A binder for this site on a GNAT family acetyltransferase has to solve a problem of mixed chemistry. A helical stretch presents a tyrosine and a leucine among serines and charged residues, while nearby loops offer prolines, glycines and backbone polar groups. Covering the nonpolar parts is favorable, but any polar group cut off from water needs a new partner.

Target sequence: MGPRRPPTAETPVIRTARIDDPLARPLLDELRREYTERYGSLGDSELSSVPAAHFAPPDGLLLLLVLDGRPVAGGAYRRHDARTAEVKRMWTASDSRRRGHARTVLAALERAAARAGYTRMHLTTGPRQPEARALYLAAGYTPGFDPAADPETLGPLPFDKVLAPAAPEDAPAAPAVRARAGTATRAGRADR

Starting 63-residue minibinder: MSEREKAMRDFYMGKGQEILEKVAKAKGMTVEELVEEVRKLGLSFEEQVVEAYRMYQEVKARQ

Predicted complex (target, then binder):
Amino acid sequence: MGPRRPPTAETPVIRTARIDDPLARPLLDELRREYTERYGSLGDSELSSVPAAHFAPPDGLLLLLVLDGRPVAGGAYRRHDARTAEVKRMWTASDSRRRGHARTVLAALERAAARAGYTRMHLTTGPRQPEARALYLAAGYTPGFDPAADPETLGPLPFDKVLAPAAPEDAPAAPAVRARAGTATRAGRADR
Amino acid sequence: MSEREKAMRDFYMGKGQEILEKVAKAKGMTVEELVEEVRKLGLSFEEQVVEAYRMYQEVKARQ
């Protein structure tokens, strides 16, 4: 056991928020820039095409990782189908990358989805996002594409994971079963 | 590979802005005007990408 450190070091805290909460503004602003770089001028349509309510309980969730009152990472899920949650809106602040924050947020989303009664997580990422691919592989996701193929010859890269069951004392009510009126959804984009 | 898959691949690979610029030029409008025209169709994001790609194929076919 090393020497005792000063007690003033801050540990980041997971907080739930709505995507329209001012605390989520840095996430939205940085993702808008990133999506425009990837998809051109249509990129803002991806962010605006999913209603904010889809990332709120009971079927969805948005989490922010907050350090000293400042969000440093975040992510969300929404309902994909009766048993599957889809990861969306993964983000790590540009000045806070490579500190394990994305992994922390993803693990928290997975536990929350399991507590909500989902049994699978689904997502899609882009072929030029090697840090995202590494994140999801390390987190135990299965690629839904040939990993030997050149990712630039592929389109979107789907990943799926079977979730561990929630512990009995932590199990929430089963996810609501709702009629699906919507179209196919885009999987979440992992930040690097 | 289907046209839908090709459109999504090309946008994911970063060709989306080039595609929009070529279509907008051929239609005599700005990229911003083209994006607004596509957004007003009431389509999902993926469907908007596919529509932009379809316009691009038409432009290429005329050249």
């Amino acid at each position: 056991m090393g020497p005792r450190r000063p007690p003033t070091a801050e540990t980041p805290v997971i907080r739930t928020a709505r995507i329209d909460d001012p605390l989520a503004r840095p996430l939205l602003d940085e993702l808008r820039r990133e999506y425009t770089e990837r998809y051109g001028s249509l990129g803002d349509s991806e962010l605006s095409s999913v209603p904010a309510a889809h990332f709120a309980p009971p079927d969805g969730l948005l989490l922010l990782l907050v350090l000293d009152g400042r969000p440093v990472a975040g992510g969300a899920y929404r309902r994909h189908d009766a048993r599957t949650a889809e990861v969306k809106r993964m983000w790590t602040a540009s000045d806070s990358r490579r500190r394990g924050h994305a992994r922390t947020v993803l693990a928290a989303l997975e536990r929350a989805a399991a507590r909500a009664g989902y049994t699978r997580m689904h997502l899609t990422t882009g072929p030029r996002q090697p840090e995202a691919r590494a994140l999801y592989l390390a987190a135990g996701y299965t690629p839904g594409f040939d990993p030997a193929a050149d990712p630039e010859t592929l389109g979107p890269l789907p990943f799926d994971k079977v979730l561990a069951p929630a512990a009995p004392e932590d199990a929430p009510a089963a996810p609501a079963v709702r009629a699906r009126a919507g179209t196919a959804t885009r999987a979440g984009r992992a930040d690097r | 590979m289907s046209e839908r898959e090709k459109a999504m691949r090309d946008f994911y690979m970063g060709k989306g802005q080039e595609i929009l610029e070529k279509v907008a030029k051929a239609k005599g409008m700005t990229v911003e005007e083209l994006v607004e025209e596509v957004r007003k169709l009431g389509l999902s994001f993926e469907e908007q990408v596919v529509e932009a790609y379809r316009m691009y194929q038409e432009v290429k076919a005329r050249q």

All structures and binding effects described here are inferred by computation, not observed in experiments. Every replacement is made in the binder and judged against the baseline, the best design up to that point.

## Trial 1: position 20

L20->A is predicted to be harmless, leaving affinity about the same. The leucine rests against target S41 and L42, whereas alanine makes no lasting contact. That packing seems dispensable, but with nothing gained, the baseline keeps L20.

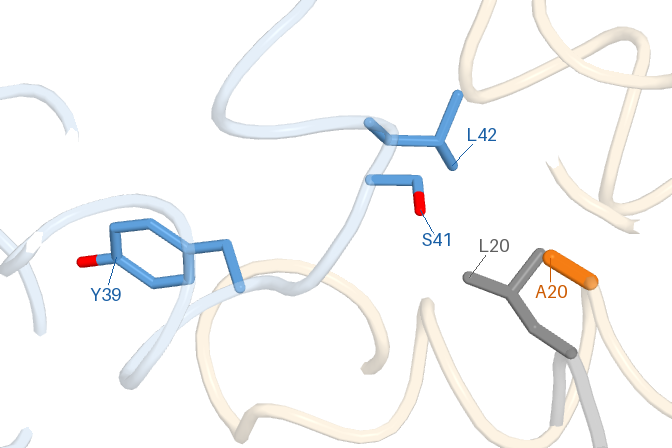
L20->A beside target Y39, S41 and L42, with the old side chain in gray, the new one in orange and target residues in blue. Only one of the repeated predictions is pictured each time, with dashes for its possible hydrogen bonds; some don't hold up in repeat predictions, and the text doesn't count them.

## Trial 2: positions 8 and 45

With M8->V/F45->K, predicted affinity decreases. In the baseline, M8 touches target P156 and F45 covers target Y39, L42, S45 and E46. The variant cannot be placed reliably. A charged lysine may suit that partly nonpolar patch poorly, though the shorter valine could also contribute.

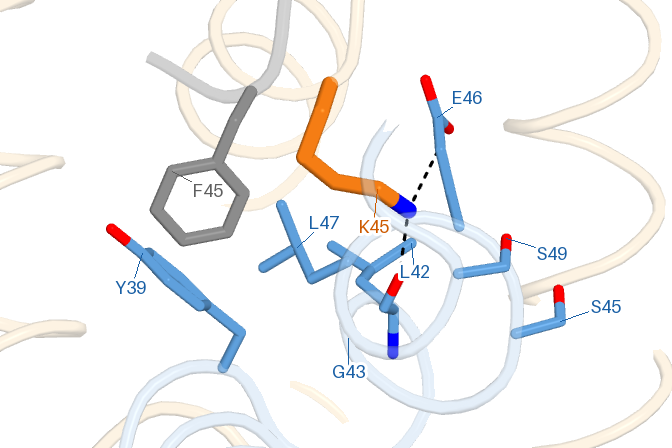
F45->K with target Y39, L42, S45 and E46.

## Trial 3: positions 14 and 45

G14->A/F45->N is predicted to impair binding. Binder G14, in a loop, only grazes target R38, while asparagine removes the broad aromatic face at 45. No dependable binding arrangement emerges, and either replacement could be responsible.

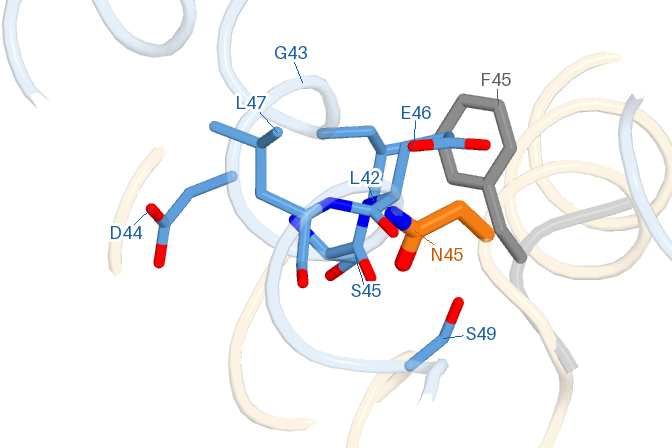
F45->N, overlaid on the baseline pose, near target L42, S45 and E46.

## Trial 4: positions 16 and 20

The pair G16->K/L20->M is predicted to destabilize the complex. Both lie in the binder's second helix, G16 brushing target Y39 and L20 meeting target S41 and L42. Longer side chains may crowd this area, but the variant's position is too uncertain to tell.

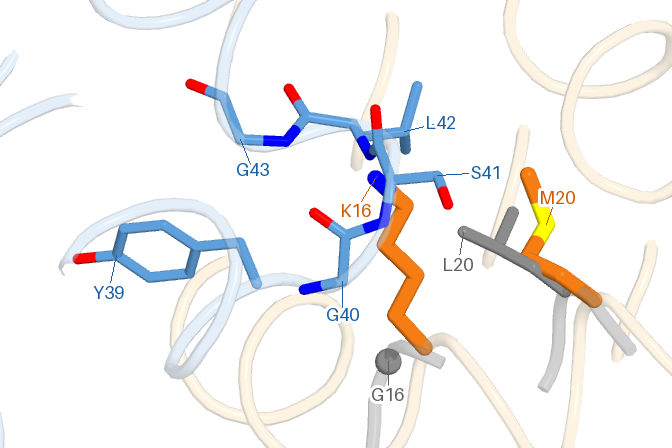
G16->K/L20->M, overlaid on the baseline pose, near target Y39, S41 and L42.

## Trial 5: position 13

Predicted affinity increases with M13->Q. The methionine, in the first helix, lies against target P127, R128 and E152, and its backbone hydrogen-bonds to R128. Glutamine keeps a bond to R128 and the contact with E152, and adds hydrogen bonds to the backbone of target P151 and L154. Its amide probably satisfies polar groups that methionine cannot. Q13 joins the baseline.

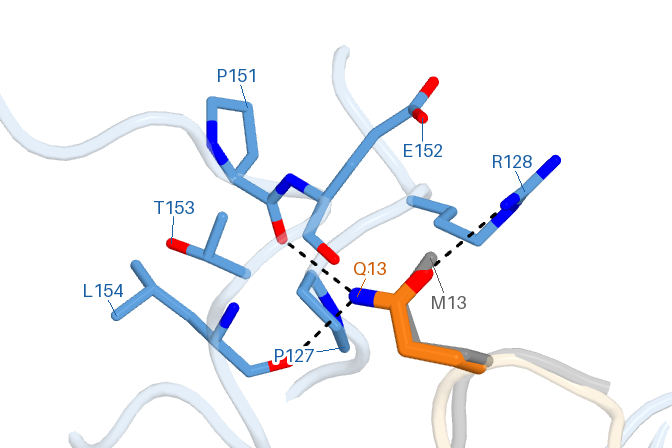
M13->Q among target P127, R128, P151, E152 and L154.

## Trial 6: positions 12 and 45

Y12->Q/F45->Y is predicted to be very harmful. Binder Y12 spans target Y39 and the loop residues G126, P127, G155 and P156, surfaces well suited to a flat ring. Glutamine removes that ring, while tyrosine adds a hydroxyl at 45, near target L42. The variant has no trustworthy placement, and the effects cannot be separated.

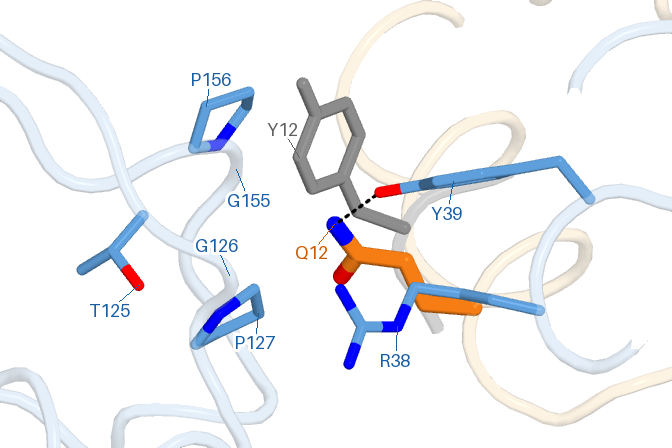
Y12->Q with target Y39, G126, P127, G155 and P156.

## Trial 7: positions 1 and 20

For M1->V/L20->I, predicted affinity decreases. Neither residue at position 1 holds on to the target. Isoleucine gives up the contacts with target S41 and L42, and binder Q48 loses L42 as well. Since alanine at 20 is tolerated, lost packing there is an insufficient explanation. Isoleucine's branching near the helix backbone may matter.

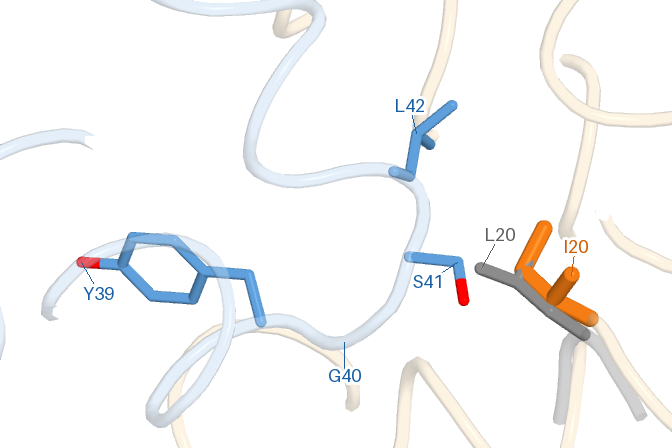
L20->I beside target S41 and L42.

## Trial 8: positions 11 and 12

F11->M/Y12->K is predicted to impair binding severely. It removes neighboring rings from the first helix: F11 against target L42, and Y12 against target Y39 and the proline-bearing loops. Flexible chains, one of them charged, plausibly fill this space less well, although no reliable complex is obtained to show it.

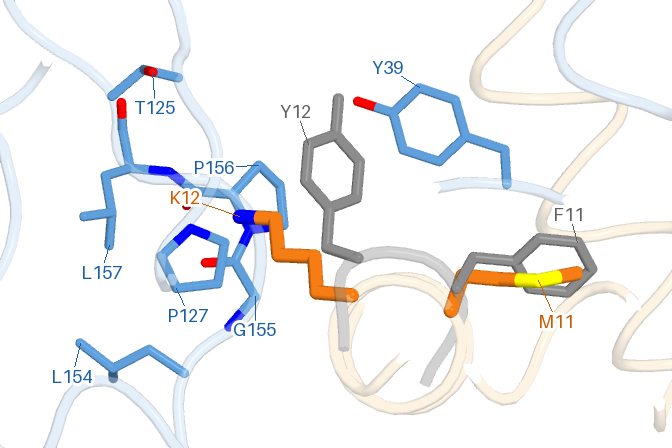
F11->M/Y12->K, overlaid on the baseline pose, near target Y39, P127 and P156.

## Trial 9: positions 39 and 52

R39->K/A52->V is predicted to stabilize the complex. The arginine, in the third helix, only skims target S45 and S48. Lysine contacts S45 and forms a salt bridge with target D44, while valine in the fourth helix just reaches target L42, which alanine does not. The charge pairing is an appealing explanation, but neither replacement is tested alone. Both enter the baseline.

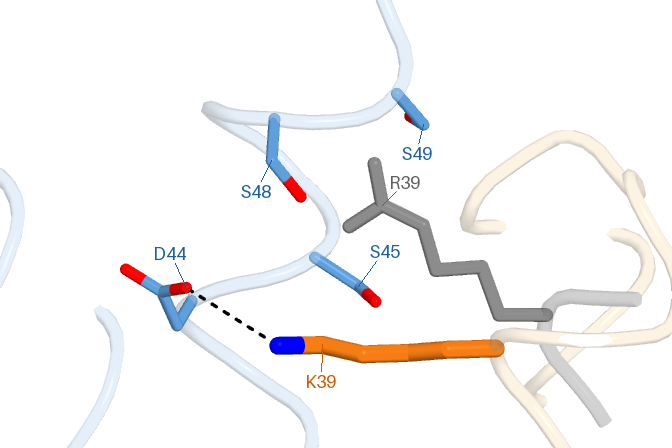
R39->K with target D44, S45 and S48.

## Trial 10: positions 14 and 45

G14->N/F45->M is predicted to be harmful. Asparagine gains a hydrogen bond to target E37, and methionine keeps contact with target Y39, L42 and E46 but not S45. Binder K39 turns from its salt bridge toward target L42, and binder Q48 loses its hydrogen bond to target S45. These losses apparently outweigh the new bonds.

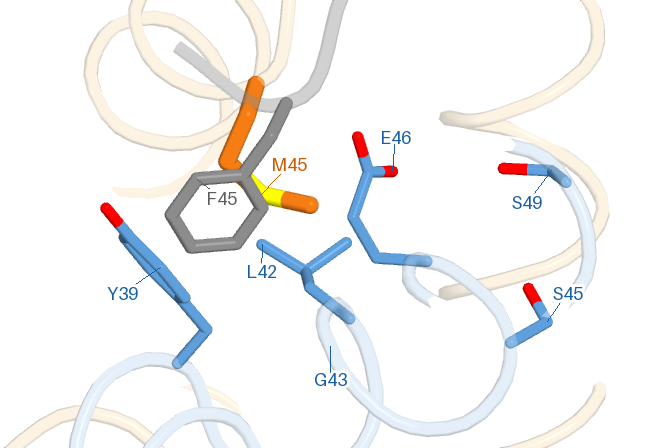
F45->M with target Y39, L42, S45 and E46.

## Trial 11: positions 13 and 20

Predicted affinity decreases sharply with Q13->Y/L20->F. Tyrosine removes the amide that reaches the backbone of target P151 and L154, and phenylalanine adds bulk beside target S41 and L42. Either could spoil the fit, and how the variant would sit remains unresolved.

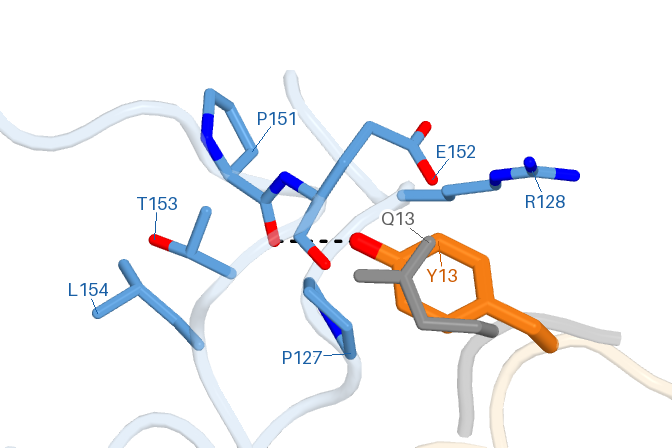
Q13->Y among target R128, P151, E152 and L154.

## Trial 12: position 8

M8->W is predicted to destabilize the complex greatly. Methionine touches only target P156, while tryptophan also reaches target Y39 and G155. However, the binder shifts: its Y12 loses target Y39, its F11 loses target L42 and its R9 loses target T153. The large ring seems to win its contacts at its neighbors' expense.

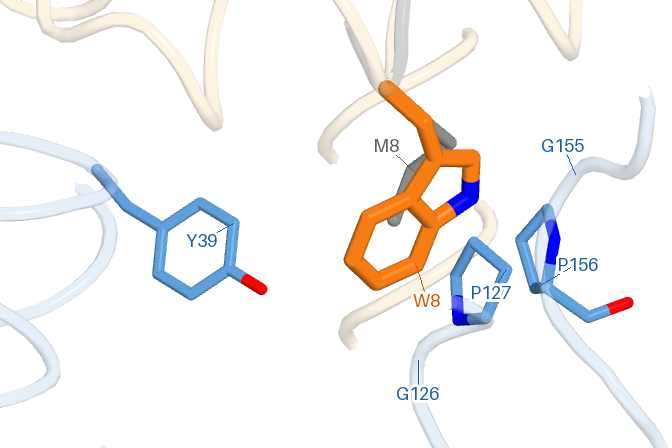
M8->W near target Y39, G155 and P156, with the old binder overlaid on the new pose.

## Trial 13: positions 9 and 12

R9->I/Y12->L is predicted to be strongly harmful. The arginine runs along target T153, L154 and G155, but isoleucine finds no stable partner. Leucine meets target R38 in place of the tyrosine's whole patch, and binder Q13 loses target P151 and E152. Nonpolar character alone seems unable to replace the reach and shape of this pair.

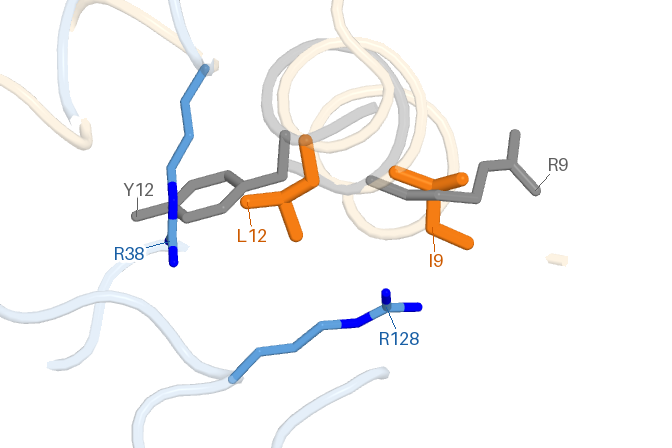
R9->I/Y12->L with target R38 and R128, the old binder overlaid on the new pose.

## Trial 14: positions 8 and 45

Under M8->W/F45->M, predicted affinity decreases steeply. The baseline residues touch target P156 and the patch around target L42, respectively; the variant's contacts cannot be assigned with confidence. Tryptophan alone is already predicted to be very harmful, so this says little about methionine at 45.

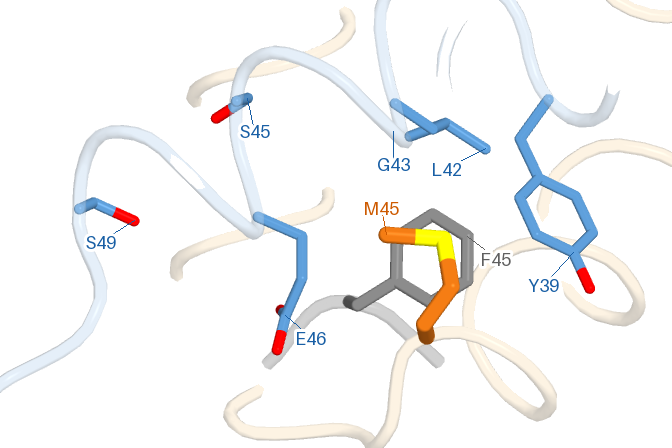
F45->M beside target Y39, L42, S45 and E46.

## Trial 15: positions 17 and 49

Q17->E/V49->I is predicted to improve binding. Like glutamine, glutamate in the second helix lies against target G40 and hydrogen-bonds to target S41, including its backbone. Isoleucine, like valine, only brushes target L42, and binder F45 gains target G43. A carboxylate may accept hydrogen bonds more strongly, but such similar contacts leave the cause open. The baseline takes both replacements.

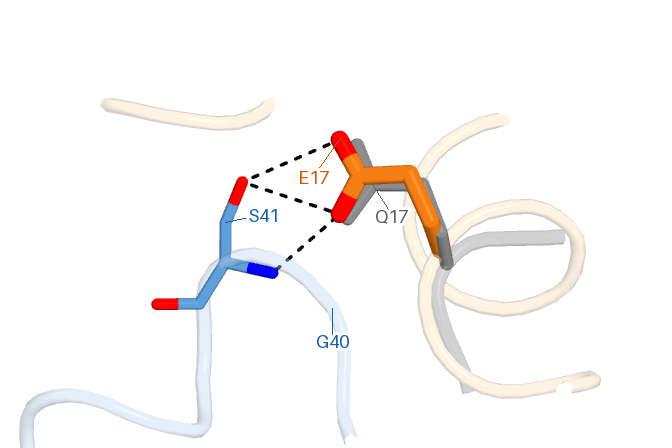
Q17->E with target G40 and S41.

## Trial 16: positions 14 and 31

G14->S/V31->P is predicted to impair binding greatly. The original residues lie at the fringe, G14 near target R38 and R128 and V31 near target S41. The variant yields no credible complex. Proline may disrupt the third helix, and the loop may need glycine's flexibility.

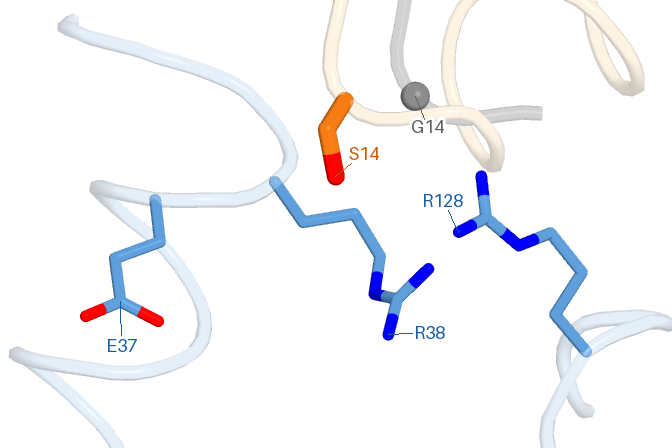
G14->S near target E37, R38 and R128.

## Trial 17: positions 20 and 45

A large decrease in predicted affinity follows L20->F/F45->M. The pair adds a ring beside target S41 and removes the one covering target Y39, L42, G43, S45 and E46. The binding geometry is uncertain, so crowding and lost coverage both remain possible causes.

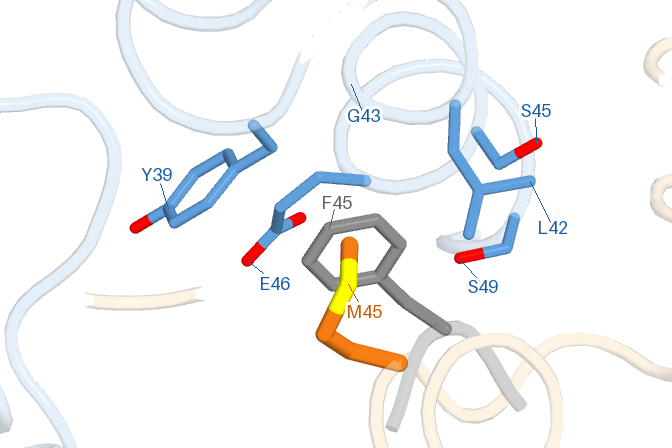
F45->M, overlaid on the baseline pose, near target Y39, L42, G43, S45 and E46.

## Trial 18: positions 11 and 16

F11->R/G16->Y is predicted to destabilize the complex severely. Arginine abandons the phenylalanine's contact with target L42, while tyrosine fills space against target Y39 and L42. The binder moves, separating its Y12 from target Y39 and its M8 from target P156. As with tryptophan at 8, added bulk may displace existing packing, though the loss of F11 could matter too.

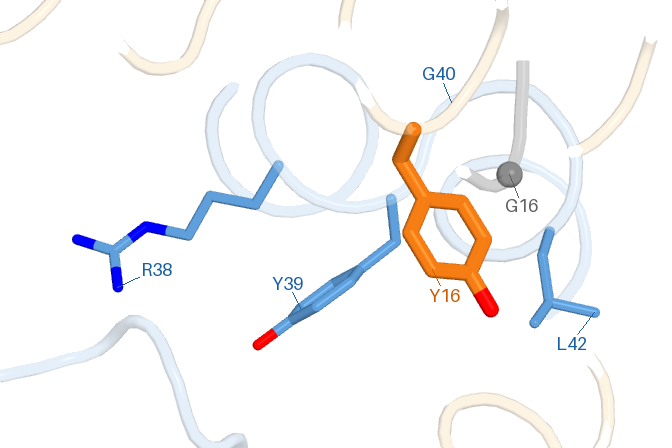
G16->Y with target R38, Y39, G40 and L42.

## What the predictions favor

The best design carries M13->Q/Q17->E/R39->K/V49->I/A52->V. It is predicted to bind far better than the starting design, with a confidently modelled interface.

Final sequence: MSEREKAMRDFYQGKGEEILEKVAKAKGMTVEELVEEVKKLGLSFEEQIVEVYRMYQEVKARQ

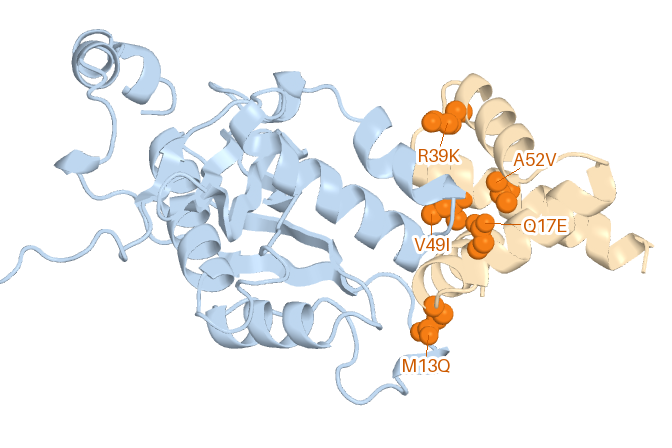
The final complex, with the target in pale blue, the binder in pale orange and side chains that differ from the start as orange spheres.

The predictions favor aromatic rings at the center of the interface: binder Y12 across target Y39, P127 and P156, and binder F11 and F45 against target L42. Every variant that changes one of them is predicted to bind less well, although each includes a second replacement.

Around these rings, the target appears to want well-placed polar groups. Glutamine at binder position 13, bonding to the backbone of target P151 and L154, is the only gain traced to a single replacement. Binder E17 at target S41 and binder K39 at target D44 are favored together with their respective nonpolar partners, I49 and V52. Binder Q48 keeps a hydrogen bond to target S45, and binder R9 lies along target T153.

Elsewhere, modest size is favored: methionine at binder position 8, glycine at 14 and 16, and leucine or alanine at 20. The predictions argue against tryptophan at 8 and, less directly, against large side chains at 16 and 20, proline at 31 and any new contact that displaces the central rings.